# Mutating a nanobody against a bacterial glycosyltransferase

Target glycosyltransferase: MSETQPTHEPESPNDSDSPGPGPELSVVIPIYNEEKILESSVAELVAALEAAHIDFEIVLAENGSRDRTVAIAEELAQRHGGKLRWFSYPEPNYGGALREAIFRARGRFVVCEEIDLCDVDFHLRALALLRADEADLVVGSKAMAGAHDNRPLVRRTATKVYNKMLRVSLGFSGTDTHGLKALRRSTVAPVAARCIVDYDVFASELVIRAEREGLRVLEIPVEVEEKRAPSINLAKRVPRVLSNLGRLMVSIHLGKDVSELVPGRRKSS

Starting nanobody: QVQLQESGGGLVQAGGSLRLSCAASGNLSSLGAMGWYRQAPGKEREFVAAIGSRGRTGYADSVKGRFTISRDNAKNTVYLQMNSLKPEDTAVYYCASLIFGYWGQGTQVTVSS

Computed backbone of the complex, before any changes:
Amino acid sequence: MSETQPTHEPESPNDSDSPGPGPELSVVIPIYNEEKILESSVAELVAALEAAHIDFEIVLAENGSRDRTVAIAEELAQRHGGKLRWFSYPEPNYGGALREAIFRARGRFVVCEEIDLCDVDFHLRALALLRADEADLVVGSKAMAGAHDNRPLVRRTATKVYNKMLRVSLGFSGTDTHGLKALRRSTVAPVAARCIVDYDVFASELVIRAEREGLRVLEIPVEVEEKRAPSINLAKRVPRVLSNLGRLMVSIHLGKDVSELVPGRRKSS
Amino acid sequence: QVQLQESGGGLVQAGGSLRLSCAASGNLSSLGAMGWYRQAPGKEREFVAAIGSRGRTGYADSVKGRFTISRDNAKNTVYLQMNSLKPEDTAVYYCASLIFGYWGQGTQVTVSS
């Protein structure tokens, strides 16, 4: 007999095995040095979600900010009374923070948002697809037919090159692995738990592993417009991206051979 | 490319019923999942109901049990049966292709008290 408490009441925190009742949607947003747009972007998002009558929470995944981002996040958490919370990931690591935010999410569905994007249309369509059980993971694709990609040409070209590398090396069948994602937490969070890379490649790994594991991955076209100039030099990221792709290729292509080994894989970060 | 045309809206008293139709100009089965949304004046569009390509459905909590979405691929038409209507259901109702982001022009539903 359990010593005291029935197990049907929610526990705090949501346990690691079976998250308790929560909102329908968790919006998870990695943030790093966003003092200039954080407050206005959150206000816009909250207003849109409330006007659409969505039962939501927002989880801000801070990862190493040195500006006023943390102070602003705390002010926003106080202002939004339990609908918004935040945590600090111990290092500047976009993919790690995003992965951790997916684990901390309480929603039946999770949307992985970028703080500098605003795409209410994606939220409306992706949630409806998840509610109708049409997919486990919905990806907003900037590269598919019907999409409208307003990013600078250099970034559009980089996306095309990166996607071609994924197709050639890993058998990726889609058109885009970055940007907005909406997922069913119960089926996709276990995939996120098996992901081995972070930083710039985690989002790609999540999509590729979900596809290869037979989950229903659906791409829909989205319009993308950056709210501000890029903050990261692409040339400085290339060595890390290539290293993580190499690790992913080894993990996926040798997974059958490695599954018989006793020691686990080494994580590069 | 594909046009969606809603019909069946109108004025109805509280407690009444309406059936909305959404005719697709092309092959409905090629559009995949379809949905109904509504927009009251001064508000964002909100989800009402969705139906997947396999016939699974999802509803907003505010309409569950009162509204039923269905599709007839042979007639290229999606339906929304709305029963036990309330004044809060007053809005322009839009049909949408969820995958492709096509939206109809909308049909007004007004529920009088």

The site centres on the target's helical stretch from D121 to A132 and the adjoining loop residues D133 and E134. It also takes in A51 to H53, R216 and the strand from L218 to P221.

Every structure here, and every gain, loss or tie, is a computed estimate rather than a measurement. Residues are numbered sequentially along each chain, without an antibody numbering scheme. Each round mutates the parent sequence, the best nanobody so far.

## 1. G101F

Nanobody G101, in CDR3, grazes target R125. Does G101F gain or lose affinity?

It loses a great deal of predicted affinity. No reliable pose emerges, perhaps because an aromatic ring cannot fit where glycine sits.

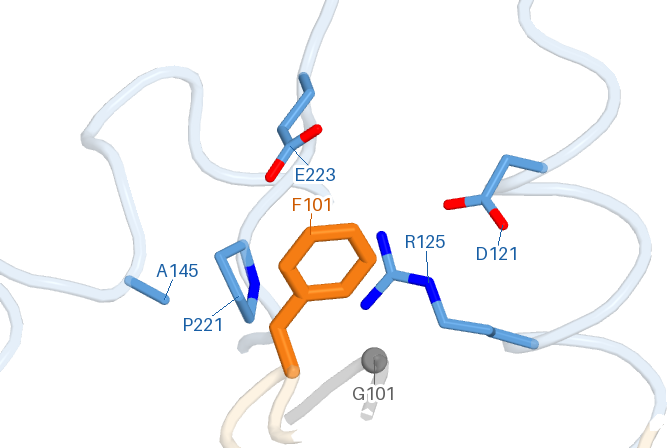
G101F near target D121, R125 and P221, with the old side chain gray, the new one orange and target residues blue. These views use one predicted model apiece and draw its polar contacts as dashes; the description keeps to bonds found in a majority of the models.

## 2. R54Y

In CDR2, R54 hydrogen-bonds to the backbone of target D133 but lies near the positive R216. What happens to binding with R54Y?

Predicted binding improves, and R54Y is kept. Tyrosine makes no stable contact, so the benefit probably comes from removing charge repulsion.

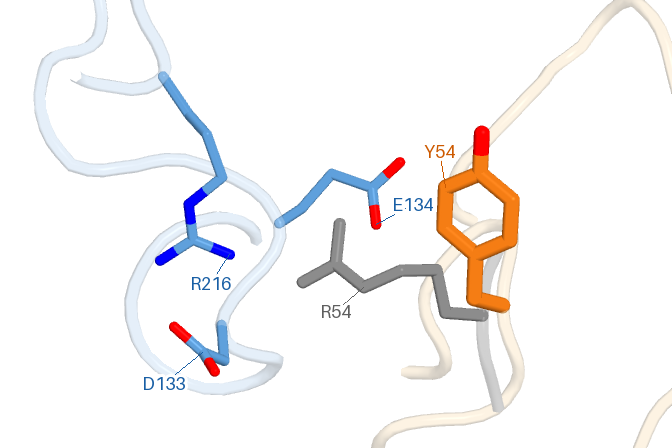
R54Y with target D133, E134 and R216.

## 3. G55D

G55, also in CDR2, has no lasting contact with the target. Does G55D sacrifice binding strength?

No, predicted strength improves, and G55D joins the parent sequence. Aspartate makes no lasting contact either, so the contacts leave this gain unexplained.

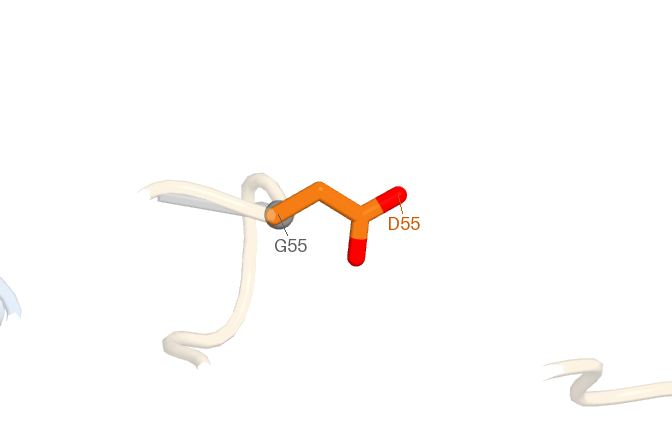
G55D, with no target residue close enough to draw.

## 4. F100E

F100, in CDR3, brushes target R125 and P221. Does the F100E variant bind less well than the parent sequence?

No, it is predicted to bind better, and F100E is carried forward. Glutamate only brushes the same pair, while nanobody I99 regains packing on target I220 that the starting design had. That packing, or distant attraction to R125, may help.

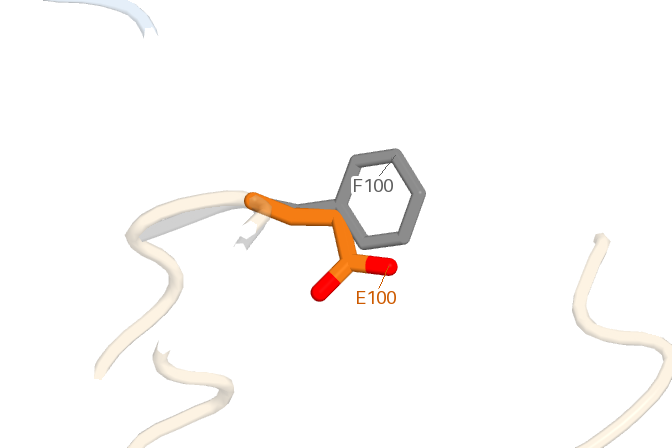
F100E, with no target residue near enough to show.

## 5. S53D

S53, in CDR2, hydrogen-bonds to target E134 through both backbone and side chain. Does affinity rise or fall with S53D?

Computed affinity falls sharply. Only the backbone bond survives, and the aspartate probably repels E134. Nanobody A33 loses its packing on E134, and R56 switches its salt bridge from target D133 to E134.

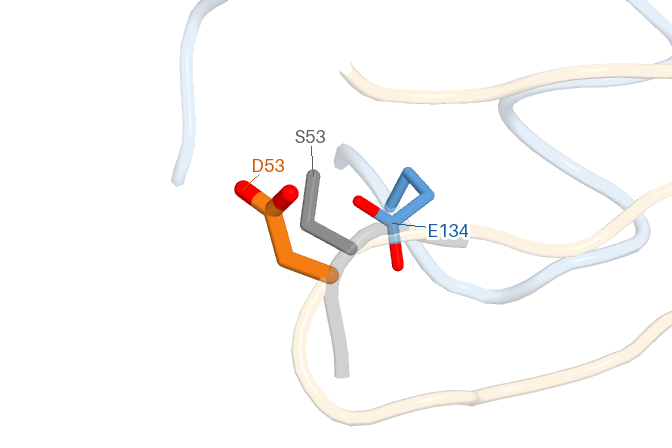
S53D beside target E134.

## 6. G101L

G101 still makes only light contact with target R125. What does G101L do to binding?

Predicted binding gets much weaker. Leucine packs against target R125 and P221, but the backbone hydrogen bonds from nanobody L98 and I99 to R125 disappear, as does the bond from W103 to target D121. The added bulk seems to displace CDR3.

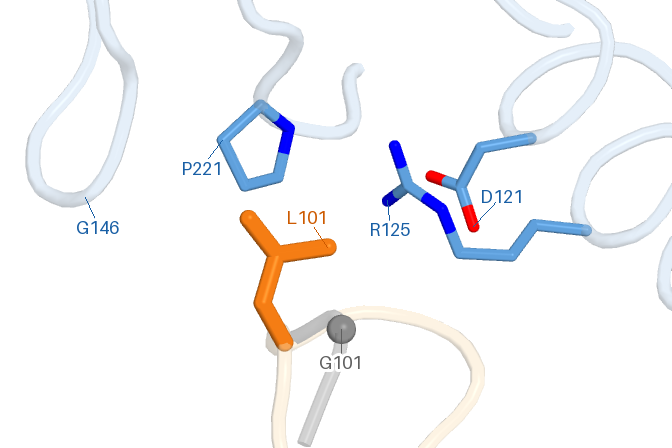
G101L among target D121, R125, G146 and P221.

## 7. L98Y

L98, in CDR3, rests against target R125, A128 and L129, and its backbone hydrogen-bonds to R125. Does L98Y cost binding strength?

Yes, the predicted cost is large, and the model finds no convincing pose. Tyrosine's long, rigid ring probably suits this helix surface poorly.

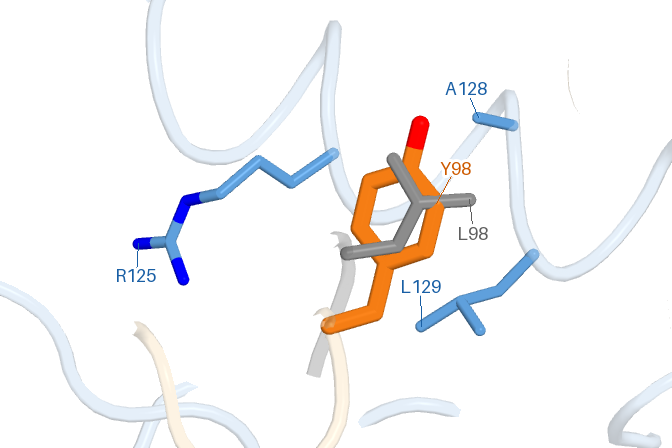
L98Y with target R125, A128 and L129.

## 8. G58A

G58, in CDR2, lightly touches target R131 and A132. Is the G58A variant a weaker binder than the parent sequence?

No, it is predicted to bind about as well, and the parent sequence stays. The methyl group packs on both residues, but nanobody A50 loses contact with target A128, so the changes may cancel.

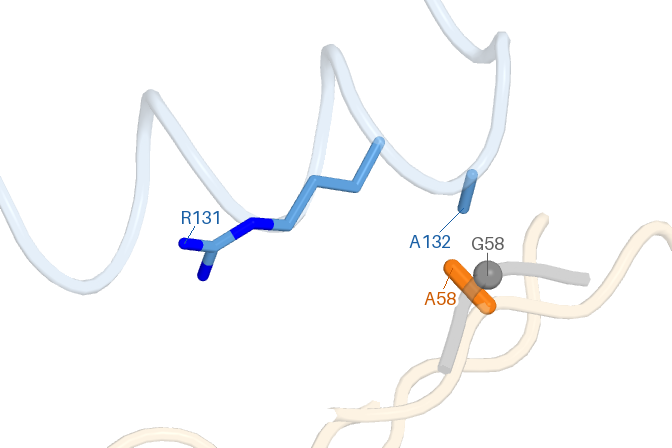
G58A beside target R131 and A132.

## 9. Y54L

In the parent sequence, Y54 just reaches target E134. Does Y54L gain or lose affinity?

Neither: predicted affinity is roughly unchanged, and tyrosine remains. Leucine makes the same faint contact. This supports the idea that losing arginine matters more than gaining a ring.

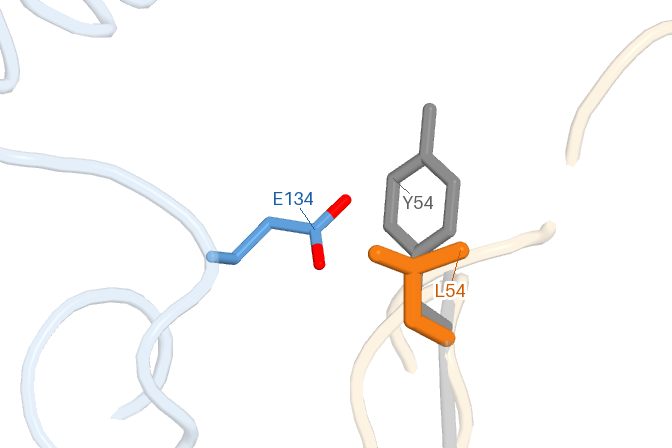
Y54L near target E134.

## 10. R56W

R56, in CDR2, packs on target D133, forms a salt bridge with it and hydrogen-bonds to its backbone, while lying near the like-charged R216. What happens to binding with R56W?

It weakens greatly in the prediction, leaving no dependable pose. Tryptophan cannot form the salt bridge, which probably outweighs any relief from R216.

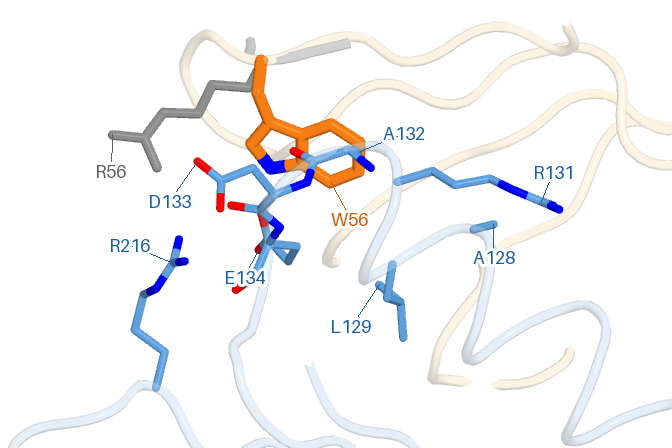
R56W laid onto the parent pose, with target residues including R131, D133, E134 and R216.

## 11. A50L

A50, in CDR2, sits against target A128. Does A50L give up binding strength?

Yes, predicted strength drops steeply, and the placement becomes uncertain. Two alanines in contact imply a close approach, probably too close for leucine.

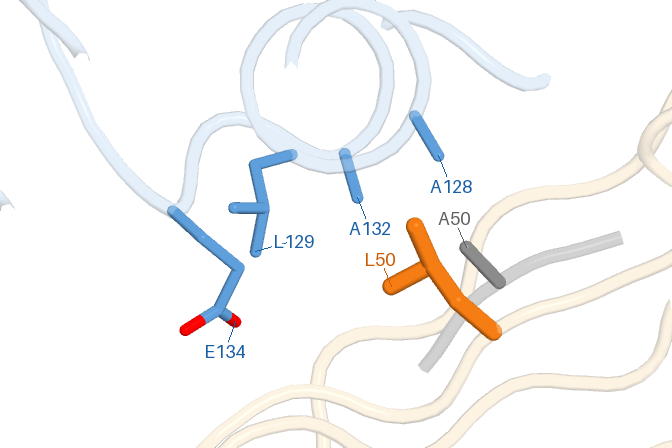
A50L with target A128, L129, A132 and E134.

## 12. G101D

G101 skims the positively charged target R125. Does the G101D variant bind less well than the parent sequence?

Yes, it is expected to bind far less well, with no trustworthy pose despite the complementary charge. Aromatic, aliphatic and acidic replacements all fare badly here, suggesting a need for glycine's small size or backbone freedom.

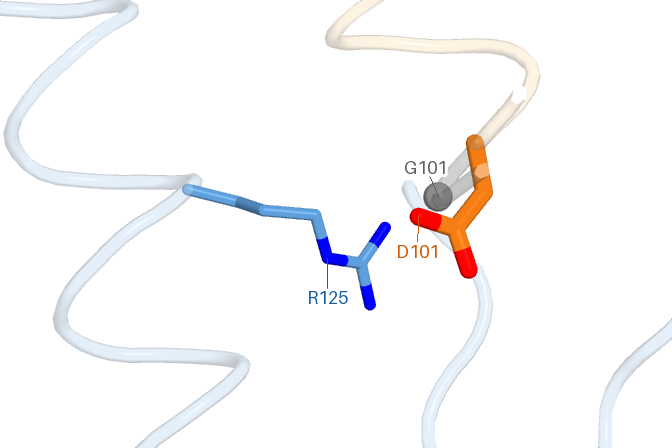
G101D beside target R125.

## 13. G58L

G58 lies at the edge of contact with target R131 and A132. Which way does affinity move with G58L?

Predicted affinity falls heavily, and no clear pose is found. Since alanine is tolerated, the gap seems to admit a methyl group but not a larger, branched side chain.

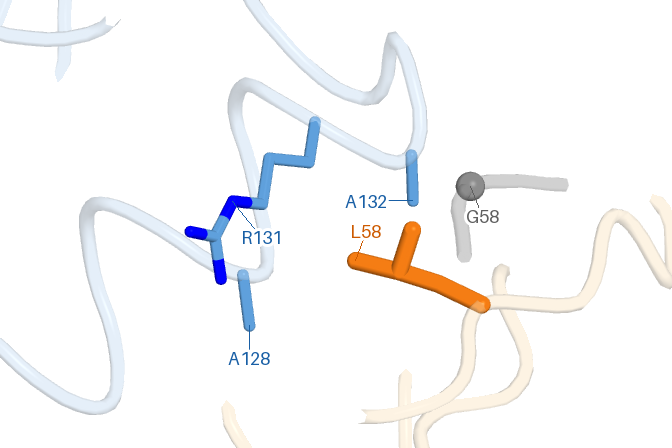
G58L near target A128, R131 and A132.

## 14. G52I

G52, in CDR2, grazes target A132 and E134. How does binding respond to G52I?

Modelled binding becomes much weaker, with no settled pose. Isoleucine may crowd the end of the target helix or distort the loop that positions nanobody S53.

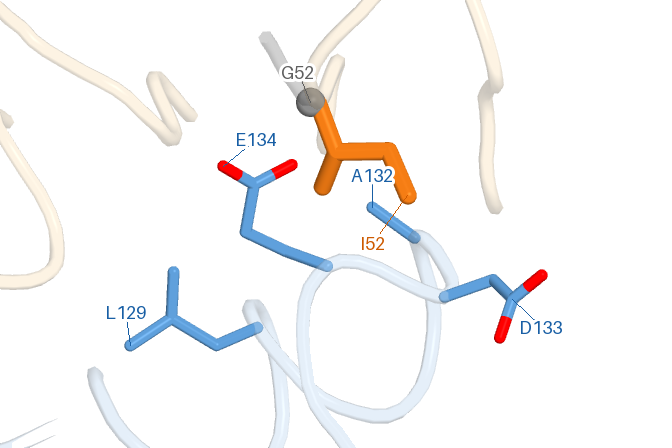
G52I laid onto the parent pose, with target L129, A132, D133 and E134.

## 15. L98K

L98 supplies packing on target R125, A128 and L129, plus a backbone hydrogen bond to R125. Does L98K sacrifice binding strength?

Yes, the predicted loss is large, and no credible pose results. Lysine would put a positive charge on a largely nonpolar patch beside R125. Together with the tyrosine result, this suggests that both shape and hydrophobicity matter.

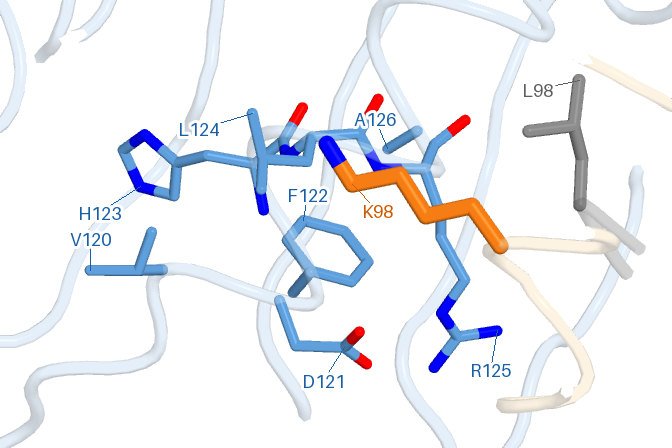
L98K laid onto the parent pose, with target residues V120 to A126.

## What this target wants

The best design comes from round 4 and carries R54Y, G55D and F100E. It is predicted to bind far better than the start, with a confidently modelled interface.

Final nanobody: QVQLQESGGGLVQAGGSLRLSCAASGNLSSLGAMGWYRQAPGKEREFVAAIGSYDRTGYADSVKGRFTISRDNAKNTVYLQMNSLKPEDTAVYYCASLIEGYWGQGTQVTVSS

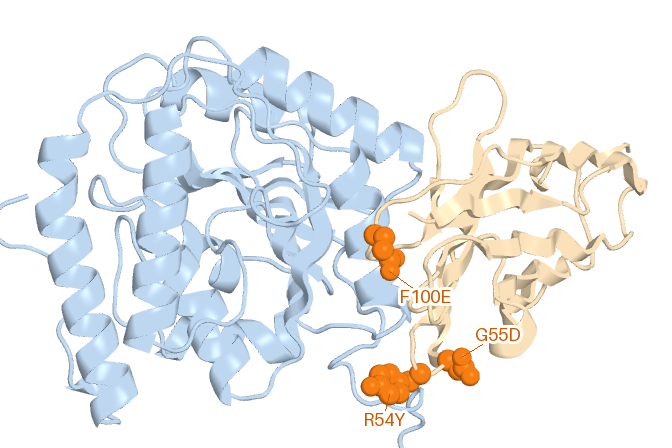
The final complex, with the target pale blue, the nanobody pale orange and the mutated side chains as orange spheres.

The predictions favor preserving the central contacts. In CDR3, aliphatic L98 and I99 hydrogen-bond through their backbones to target R125, with L98 covering the helix and I99 packing on L218 and I220. In CDR2, S53 offers a neutral hydroxyl to target E134, and R56 a positive charge to D133. Nanobody A33 and framework residues Y37, E44 to F47 and W103 complete the interface, though no round tests them.

The predicted gains lie at the margins: an uncharged residue at nanobody position 54, aspartate at 55 and glutamate at 100. Each makes the nanobody more negative, but acid beside target E134, at position 53, is disfavored.

Where the chains approach closely, the predictions favor small residues: alanine at 50, glycine at 52 and 101, and glycine or alanine at 58. They argue against adding bulk there, against a ring or positive charge at 98, and against trading existing hydrogen bonds for extra packing.